User: How does a small helical binder grip a mostly helical surface that mixes greasy side chains with charged ones? It has to bury the first kind without stranding the second. My target is a PRD domain-containing protein from Staphylococcus, possibly just one domain of it.

Target: MDYTRLIIISTLPKDEIGFIAMHIVNASLDENIANIYEITKIIKSMLDIVRYHFNLAINEDELNYSRFMTHLKFFSQRLISHQSLNEVTDESLLEALKQKHAKSDACVDKIADFLLKHYHHQLSNDERVYLILHIARLLK

Starting minibinder, 67 residues: DEDQAEVSVLVQRLARQRLRQFIRRRRARGEEESEEEAIRDLRRFLRELNVEIYKLIFRFLERRRSQ

Predicted structure:
Amino acid sequence: MDYTRLIIISTLPKDEIGFIAMHIVNASLDENIANIYEITKIIKSMLDIVRYHFNLAINEDELNYSRFMTHLKFFSQRLISHQSLNEVTDESLLEALKQKHAKSDACVDKIADFLLKHYHHQLSNDERVYLILHIARLLK
Amino acid sequence: DEDQAEVSVLVQRLARQRLRQFIRRRRARGEEESEEEAIRDLRRFLRELNVEIYKLIFRFLERRRSQ
């Protein structure tokens, strides 16, 4: 946050960081819980598709699982906020990645169908590449 | 709906608990902290709380049966 009214109060005593935290948390909880709840529902649905497609056992303590969940969270946040990415992936690049990661691509097709049916969201080429690569990394 | 309302109660309880712990920890800190370090600690707290909230909601959804 490069321009902030909070930073203008930069001479704060140490104890005031706790009061600032209290204000921020209290002010944001009611507005954000519904959004976080919906984002989490999307995360769970996509993870379930991946788990069932590959018959994966869930281990919440594994680094690969935690990393994958973080990427699903970023993806789901962008989807809910309707943020578009710059479209830089052309069709020939996408097709090459689909061939290289065919197992992951098959799973992404199921995710794409879910998002289209339930969220009316059509995956872009960039979004498909993102999901293909992170699923491929999870499987290693 | 009722599940979202229940989740809201659980999230608020978690957030209050973590906030009390953070404030207690802030009061116990020594005199050597710069303002930049204090702001970095606040940002870390908020980020970690956000992660915990997502985990809480995810576990709530995992435990819920379709019945």

Reply: Every structure and outcome here is a computer prediction, with no binding measurements behind it. Each candidate makes replacements in the binder and is compared with the working design, the best so far.

User: Assume E31K, E33D and F45L are introduced. The loop glutamates graze target K14, and F45 rests on target A21. Is binding predicted to drop?

Reply: Yes, it is predicted to drop. D33 still grazes K14, but K31 and L45 find no steady partner. Leucine may be too small to replace the ring, though the loop replacements could contribute.

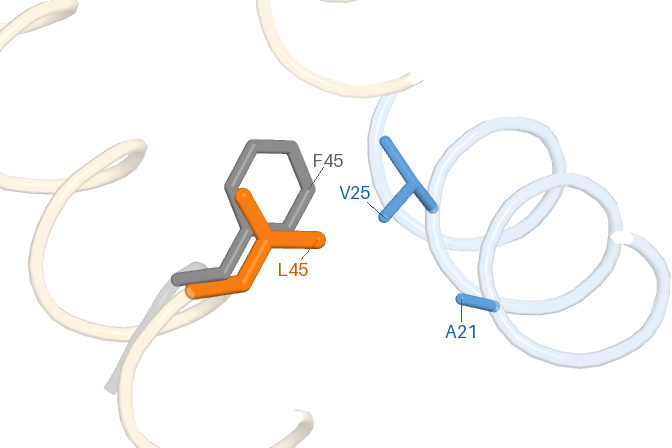
F45L beside target A21 and V25, with the old side chain gray, the new one orange and target residues blue. Here and below, any dashes link polar atoms that lie close in one sampled model; the description keeps to bonds found in a majority of the models.

User: Evaluate L19Y with E31D. L19 lies against target A21 and M22, and E31 brushes target K14.

Reply: It probably underperforms the working design. Y19 keeps both partners and hydrogen-bonds to the target's G18 backbone, but D31 loses touch, as does binder F22 with G18. The bulkier ring may disturb its neighbors.

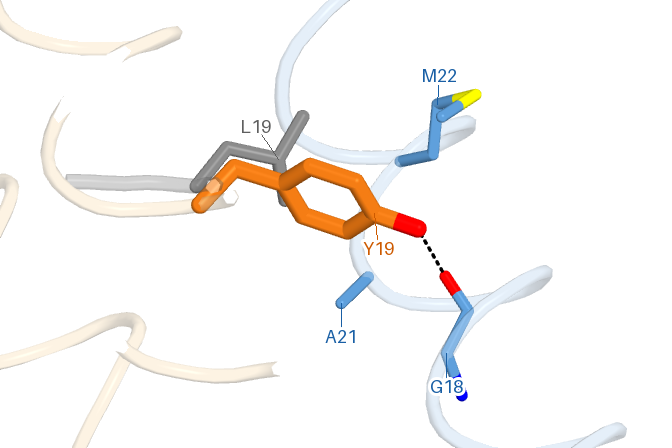
L19Y with target G18, A21 and M22.

User: L46 touches target I24. Would I regret ordering L46F?

Reply: Not really; predicted binding is about unchanged, so L46 stays. F46 also reaches target A21 and V25, while binder L49 loses V25. Gain and loss may cancel.

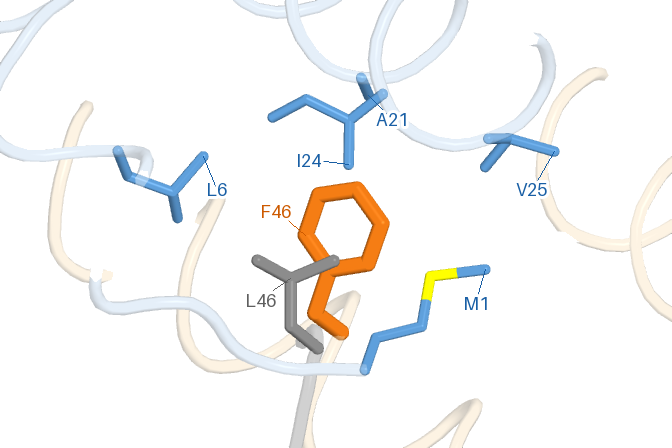
L46F with target residues including A21, I24 and V25.

User: Do F22Y, F58W and E62H improve binding? F22 covers target I17, G18 and A21; F58 sits among target T40, K44, L47 and M69; E62 touches target K44 and pairs with R51, near like-charged D48.

Reply: No, predicted binding is far worse. Y22 keeps only A21, and H62 loses the salt bridge. W58 adds target I43, but binder N50 loses its hydrogen bond to target K73. The larger rings may fit poorly, though no replacement can be singled out.

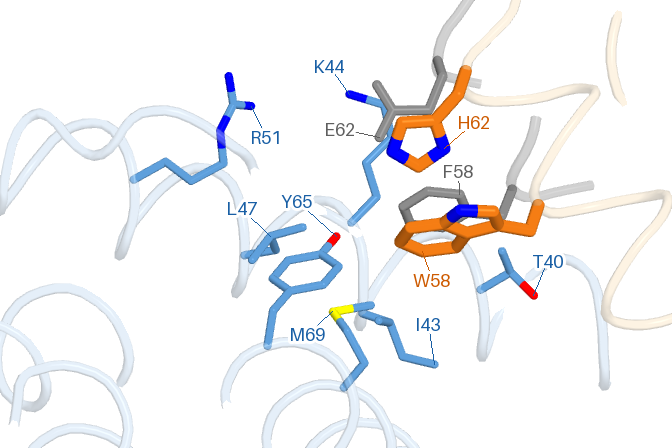
F58W and E62H with target residues including I43, K44, R51 and M69.

User: Is the E33D, F58K, R64Y candidate tighter or looser? E33 skims target K14, F58 occupies the patch around target L47 and M69, and R64 has no steady partner.

Reply: Far looser, by prediction, and no reliable bound arrangement emerges. I suspect K58, which would put a positive charge on a greasy patch beside target K44.

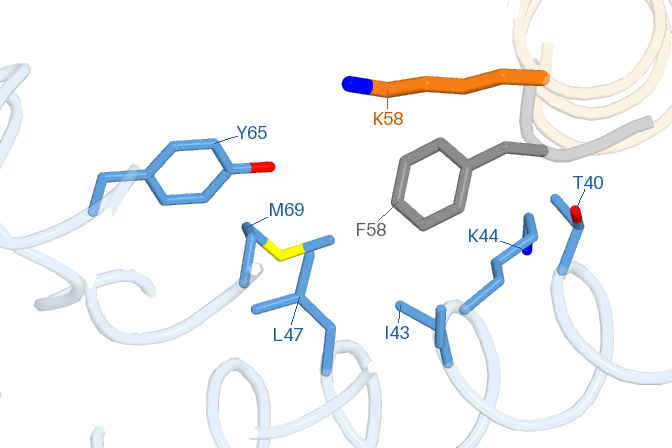
F58K with target residues including K44, L47 and M69.

User: Describe A15M, L19N and F58R. A15 touches target L29, L19 target A21 and M22, and F58 that same patch.

Reply: Decline, predicted to be large. Again the binder cannot be placed with confidence. Two hydrophobic contact residues turn polar together, which plausibly explains it without showing which matters more.

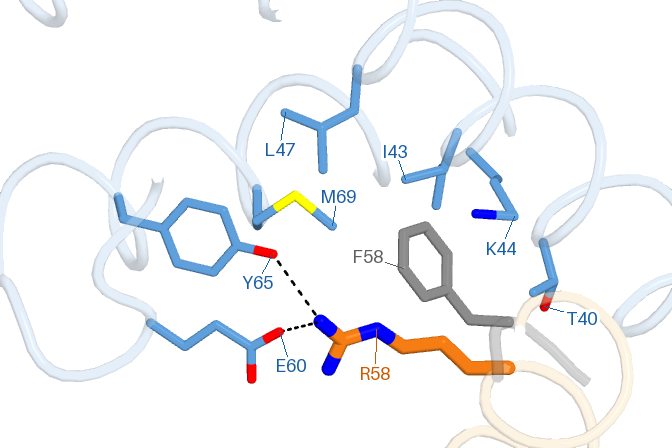
F58R with target residues including K44, L47, E60 and M69.

User: Assume F22S alone, replacing the ring over target I17, G18 and A21. Is binding predicted to drop?

Reply: Yes, the predicted drop is steep, leaving no trustworthy binding position. This lone replacement isolates F22. Glycine and alanine leave a shallow spot on a helix, which a flat ring can presumably cover and serine cannot.

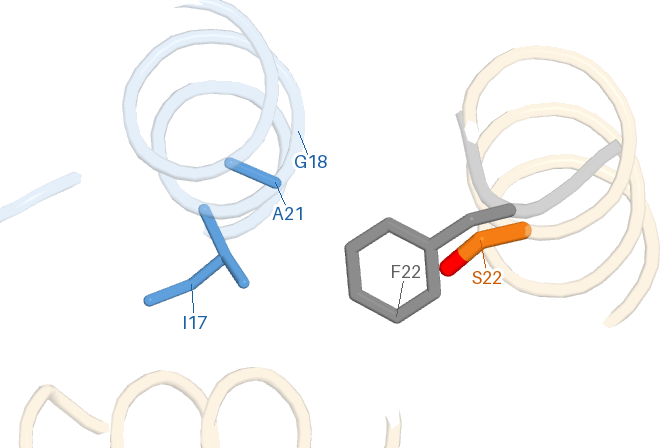
F22S laid onto the earlier design's pose, with target I17, G18 and A21.

User: Evaluate L19E, R27E and R59M. L19 meets target A21 and M22, R27 grazes target F19, and R59 pairs with target E60.

Reply: This candidate is expected to underperform. E19 touches M22 and hydrogen-bonds to its backbone but loses A21, E27 only brushes target K14, and M59 has no partner. Lost nonpolar packing and the missing salt bridge are both plausible costs.

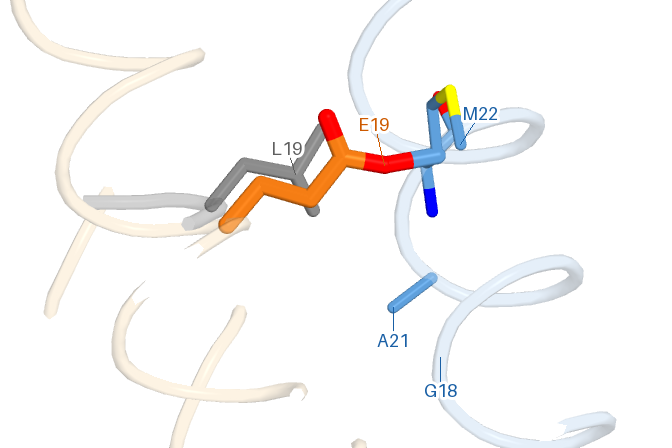
L19E with target G18, A21 and M22.

User: Would I regret A15V with Y54E? A15 touches target L29. Y54 lies against target I36, I39, I43 and K73 and hydrogen-bonds to Q77.

Reply: Probably; predicted binding gets worse. V15 only skims target V25 and L29. E54 forms a salt bridge with K73 but gives up I39, I43 and Q77, and binder N50 loses its bond to K73. The charge pair may not repay losing the ring.

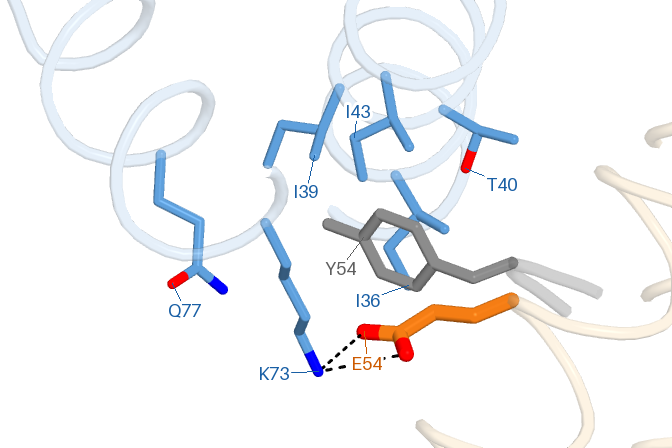
Y54E with target residues including I36, I43, K73 and Q77.

User: E35 lightly touches target S10, T11 and L12. Does E35K improve binding?

Reply: No, it is predicted to be roughly neutral, and E35 stays. K35 holds no steady contact, so the reversed charge probably faces water.

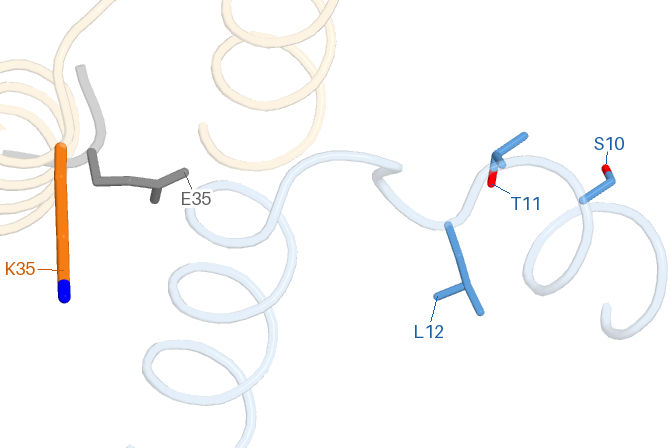
E35K with target S10, T11 and L12.

User: I57 presses on target I36, Y37 and T40. Is I57V tighter or looser?

Reply: Tighter, as modelled, and it becomes the working design. V57 keeps Y37 and T40 but releases I36. Binder L42 gains target I20, while other contacts fade. One less carbon may let the helix settle better, but the contacts don't clearly explain the gain.

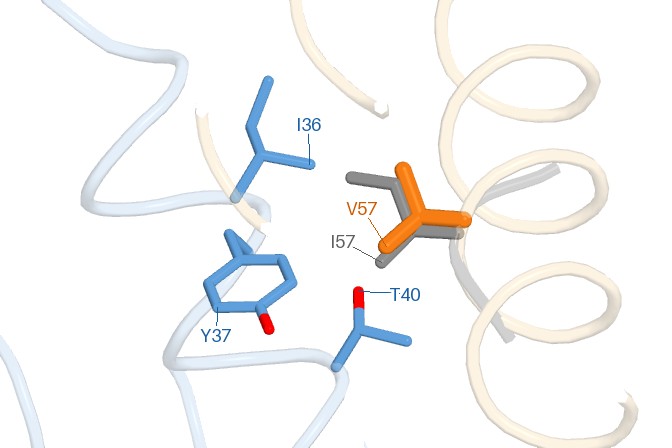
I57V with target I36, Y37 and T40.

User: A verdict on D1F with F45E? D1 grazes target Y37, and F45 rests on target A21.

Reply: Decline, and a large one in the prediction. Neither new residue holds a contact, the binder shifts, and its F22 leaves target I17 and A21. Like leucine earlier, glutamate misses A21, suggesting the ring at 45 helps seat this end.

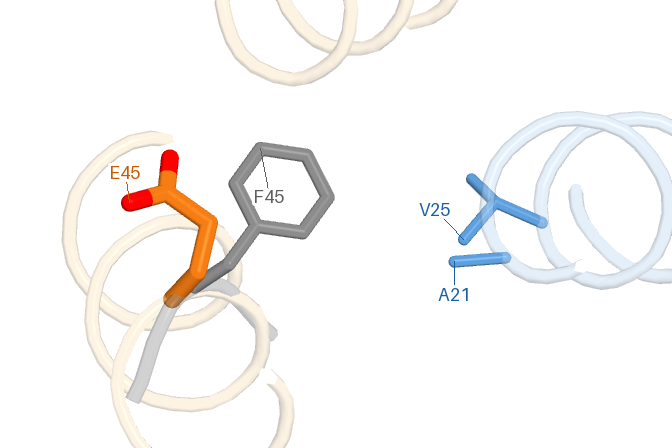
F45E with target A21 and V25.

User: Assume Q4L and E35R. Q4 touches target A34 and Y37, and E35 now has no steady partner. Is binding predicted to drop?

Reply: No, it is predicted to rise, and both join the working design. L4 adds target I33, extending the greasy contact. R35 touches target T11 and hydrogen-bonds to the S10 backbone, which lysine did not do. Either could be responsible.

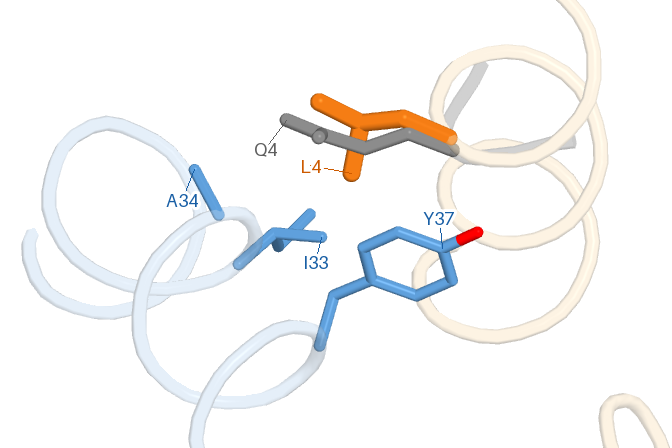
Q4L with target I33, A34 and Y37.

User: Evaluate I23M, where I23 touches target G18.

Reply: It probably matches the working design, which keeps I23 for now. M23 touches G18 too, so either nonpolar side chain seems adequate.

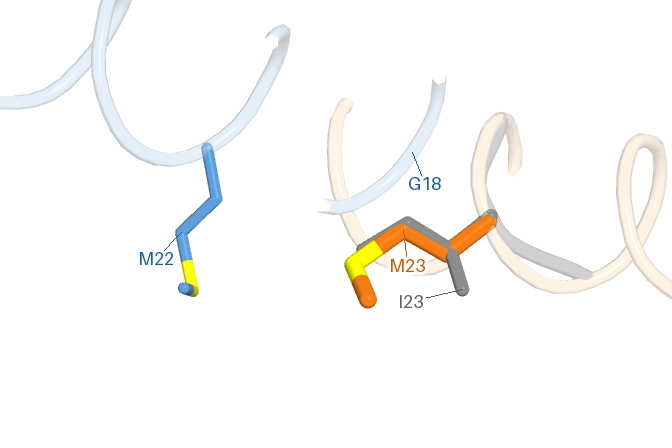
I23M with target G18 and M22.

User: Would I regret S8L with E62D? S8 touches target I33, and E62 now just lies against target K44.

Reply: Probably; predicted binding is much worse. L8 still touches I33, and D62 even forms a salt bridge with K44. These contacts don't explain the decline.

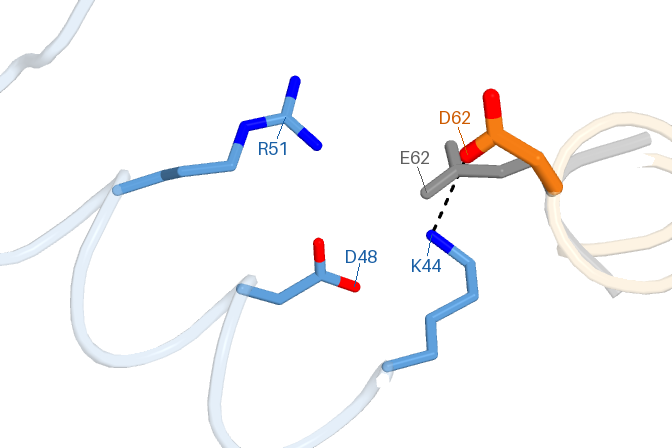
E62D with target K44, D48 and R51.

User: Do Q12A, Y54F and E62R improve binding? Q12 skims target L29 and I33, Y54 now touches target I36, I39 and K73, and E62 meets target K44.

Reply: No, the prediction is far worse. A12 touches L29, and R62 pairs with target E60. F54 moves to target T40, I43 and M69, and binder N50 loses its bond to K73. Tyrosine's hydroxyl may help orient the ring, but the other replacements cloud that inference.

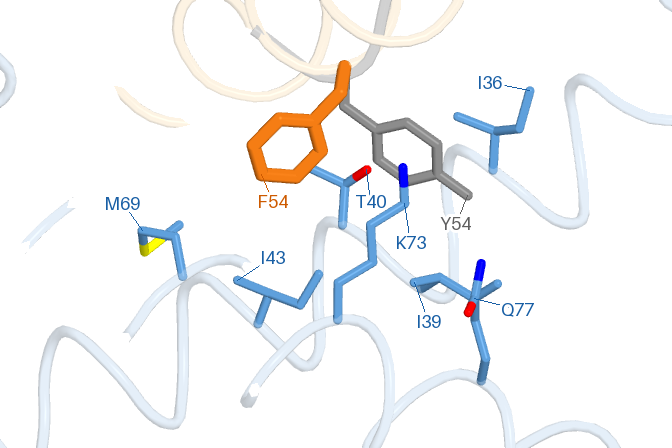
Y54F with target residues including I36, I43, M69 and K73.

User: Is I39Y with L49D tighter or looser? Binder I39 contacts target I9 and S10, and L49 covers target V25.

Reply: Predicted to be much looser. The binder shifts: Y39 lands on target I24, D49 barely reaches target K73, and binder F22 leaves I17 and A21. Extra bulk at 39 or a charge facing valine could each unseat it.

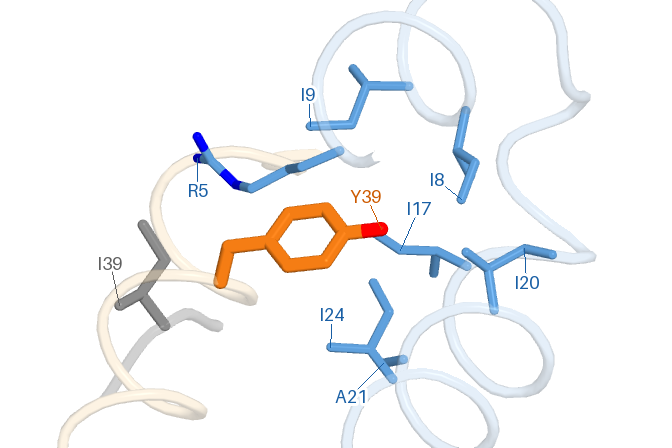
I39Y with target residues including I9, I17 and I24.

User: A verdict on Q12R, I23M and R65D? Q12 skims target L29 and I33, I23 touches target G18, and R65 pairs with target D48 while near like-charged K44.

Reply: Improvement, as predicted, so all three enter the working design. R12 lies along L29 and I33 and forms a salt bridge with target D30. M23 keeps G18. D65 pairs with K44 but sits near D48, trading one repulsion for another. Since I23M alone is neutral, R12 is a plausible source, though it is not isolated.

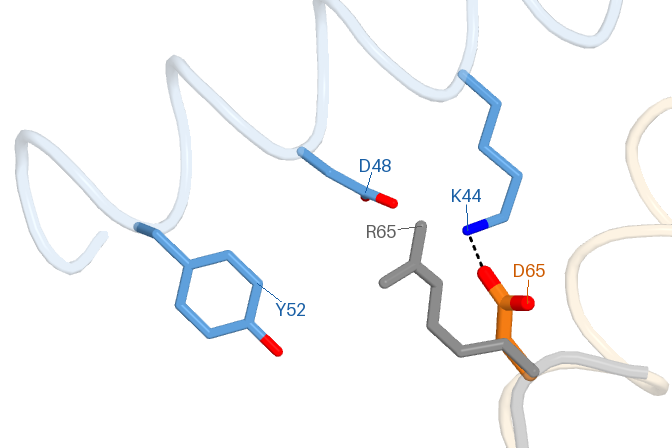
R65D with target K44, D48 and Y52.

User: Assume R18K, where R18 has no steady target contact. Is binding predicted to drop?

Reply: No, it is predicted to stay level, and R18 remains. K18 also lacks a partner, so keeping the charge at an apparently exposed position changes little.

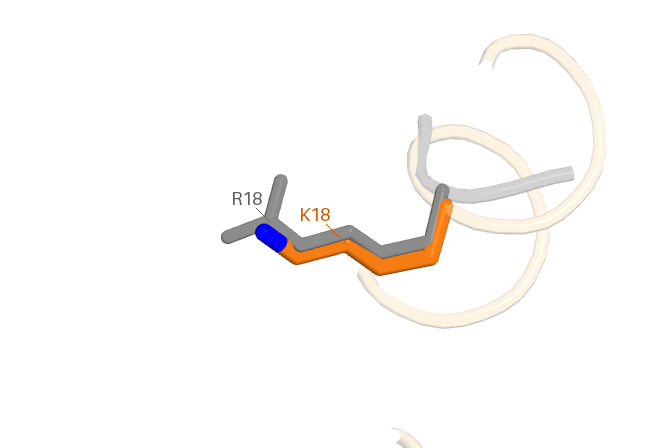
R18K, with no target residue close enough to be drawn.

User: Which design comes out best, and what does this target want?

Reply: The best carries Q4L, Q12R, I23M, E35R, I57V and R65D. It is predicted to bind far better than the start, with a confidently modelled interface.

Final design: DEDLAEVSVLVRRLARQRLRQFMRRRRARGEEESREEAIRDLRRFLRELNVEIYKLVFRFLERRDSQ

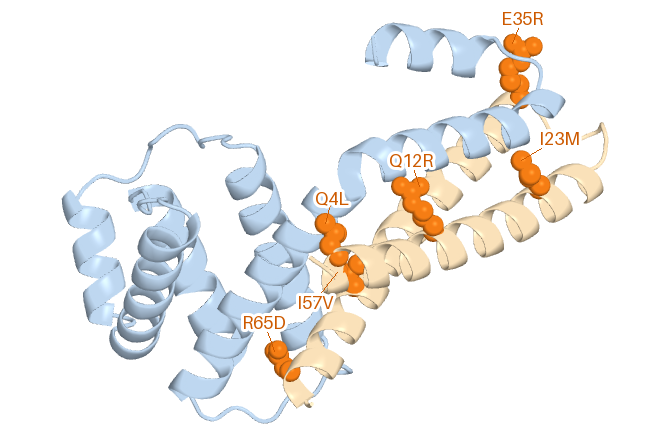
The final complex, with the target pale blue, the binder pale orange and side chains that differ from the start as orange spheres.

The predictions favor a long nonpolar face. At one end, binder F22 covers target I17, G18 and A21, supported by L19, L42 and F45, while binder L46 and L49 meet target I24 and V25. At the other, binder Y54 lies on target I36, I39 and K73, with N50 hydrogen-bonding to that lysine, and binder F58 fills the patch around target I43, L47 and M69. Valine is favored over isoleucine at binder position 57, and L4 and L61 flank it around target Y37.

Charges appear to suit the rim, with binder R12 at target D30 and D65 at target K44. The predictions argue against shrinking F22 and, less directly, against polar or charged replacements at 19, 45, 49 and 58. They also favor keeping Y54 and E62, although those are only ever replaced alongside other residues. A new salt bridge or hydrogen bond does not by itself signal a better design here, especially when it costs nonpolar packing.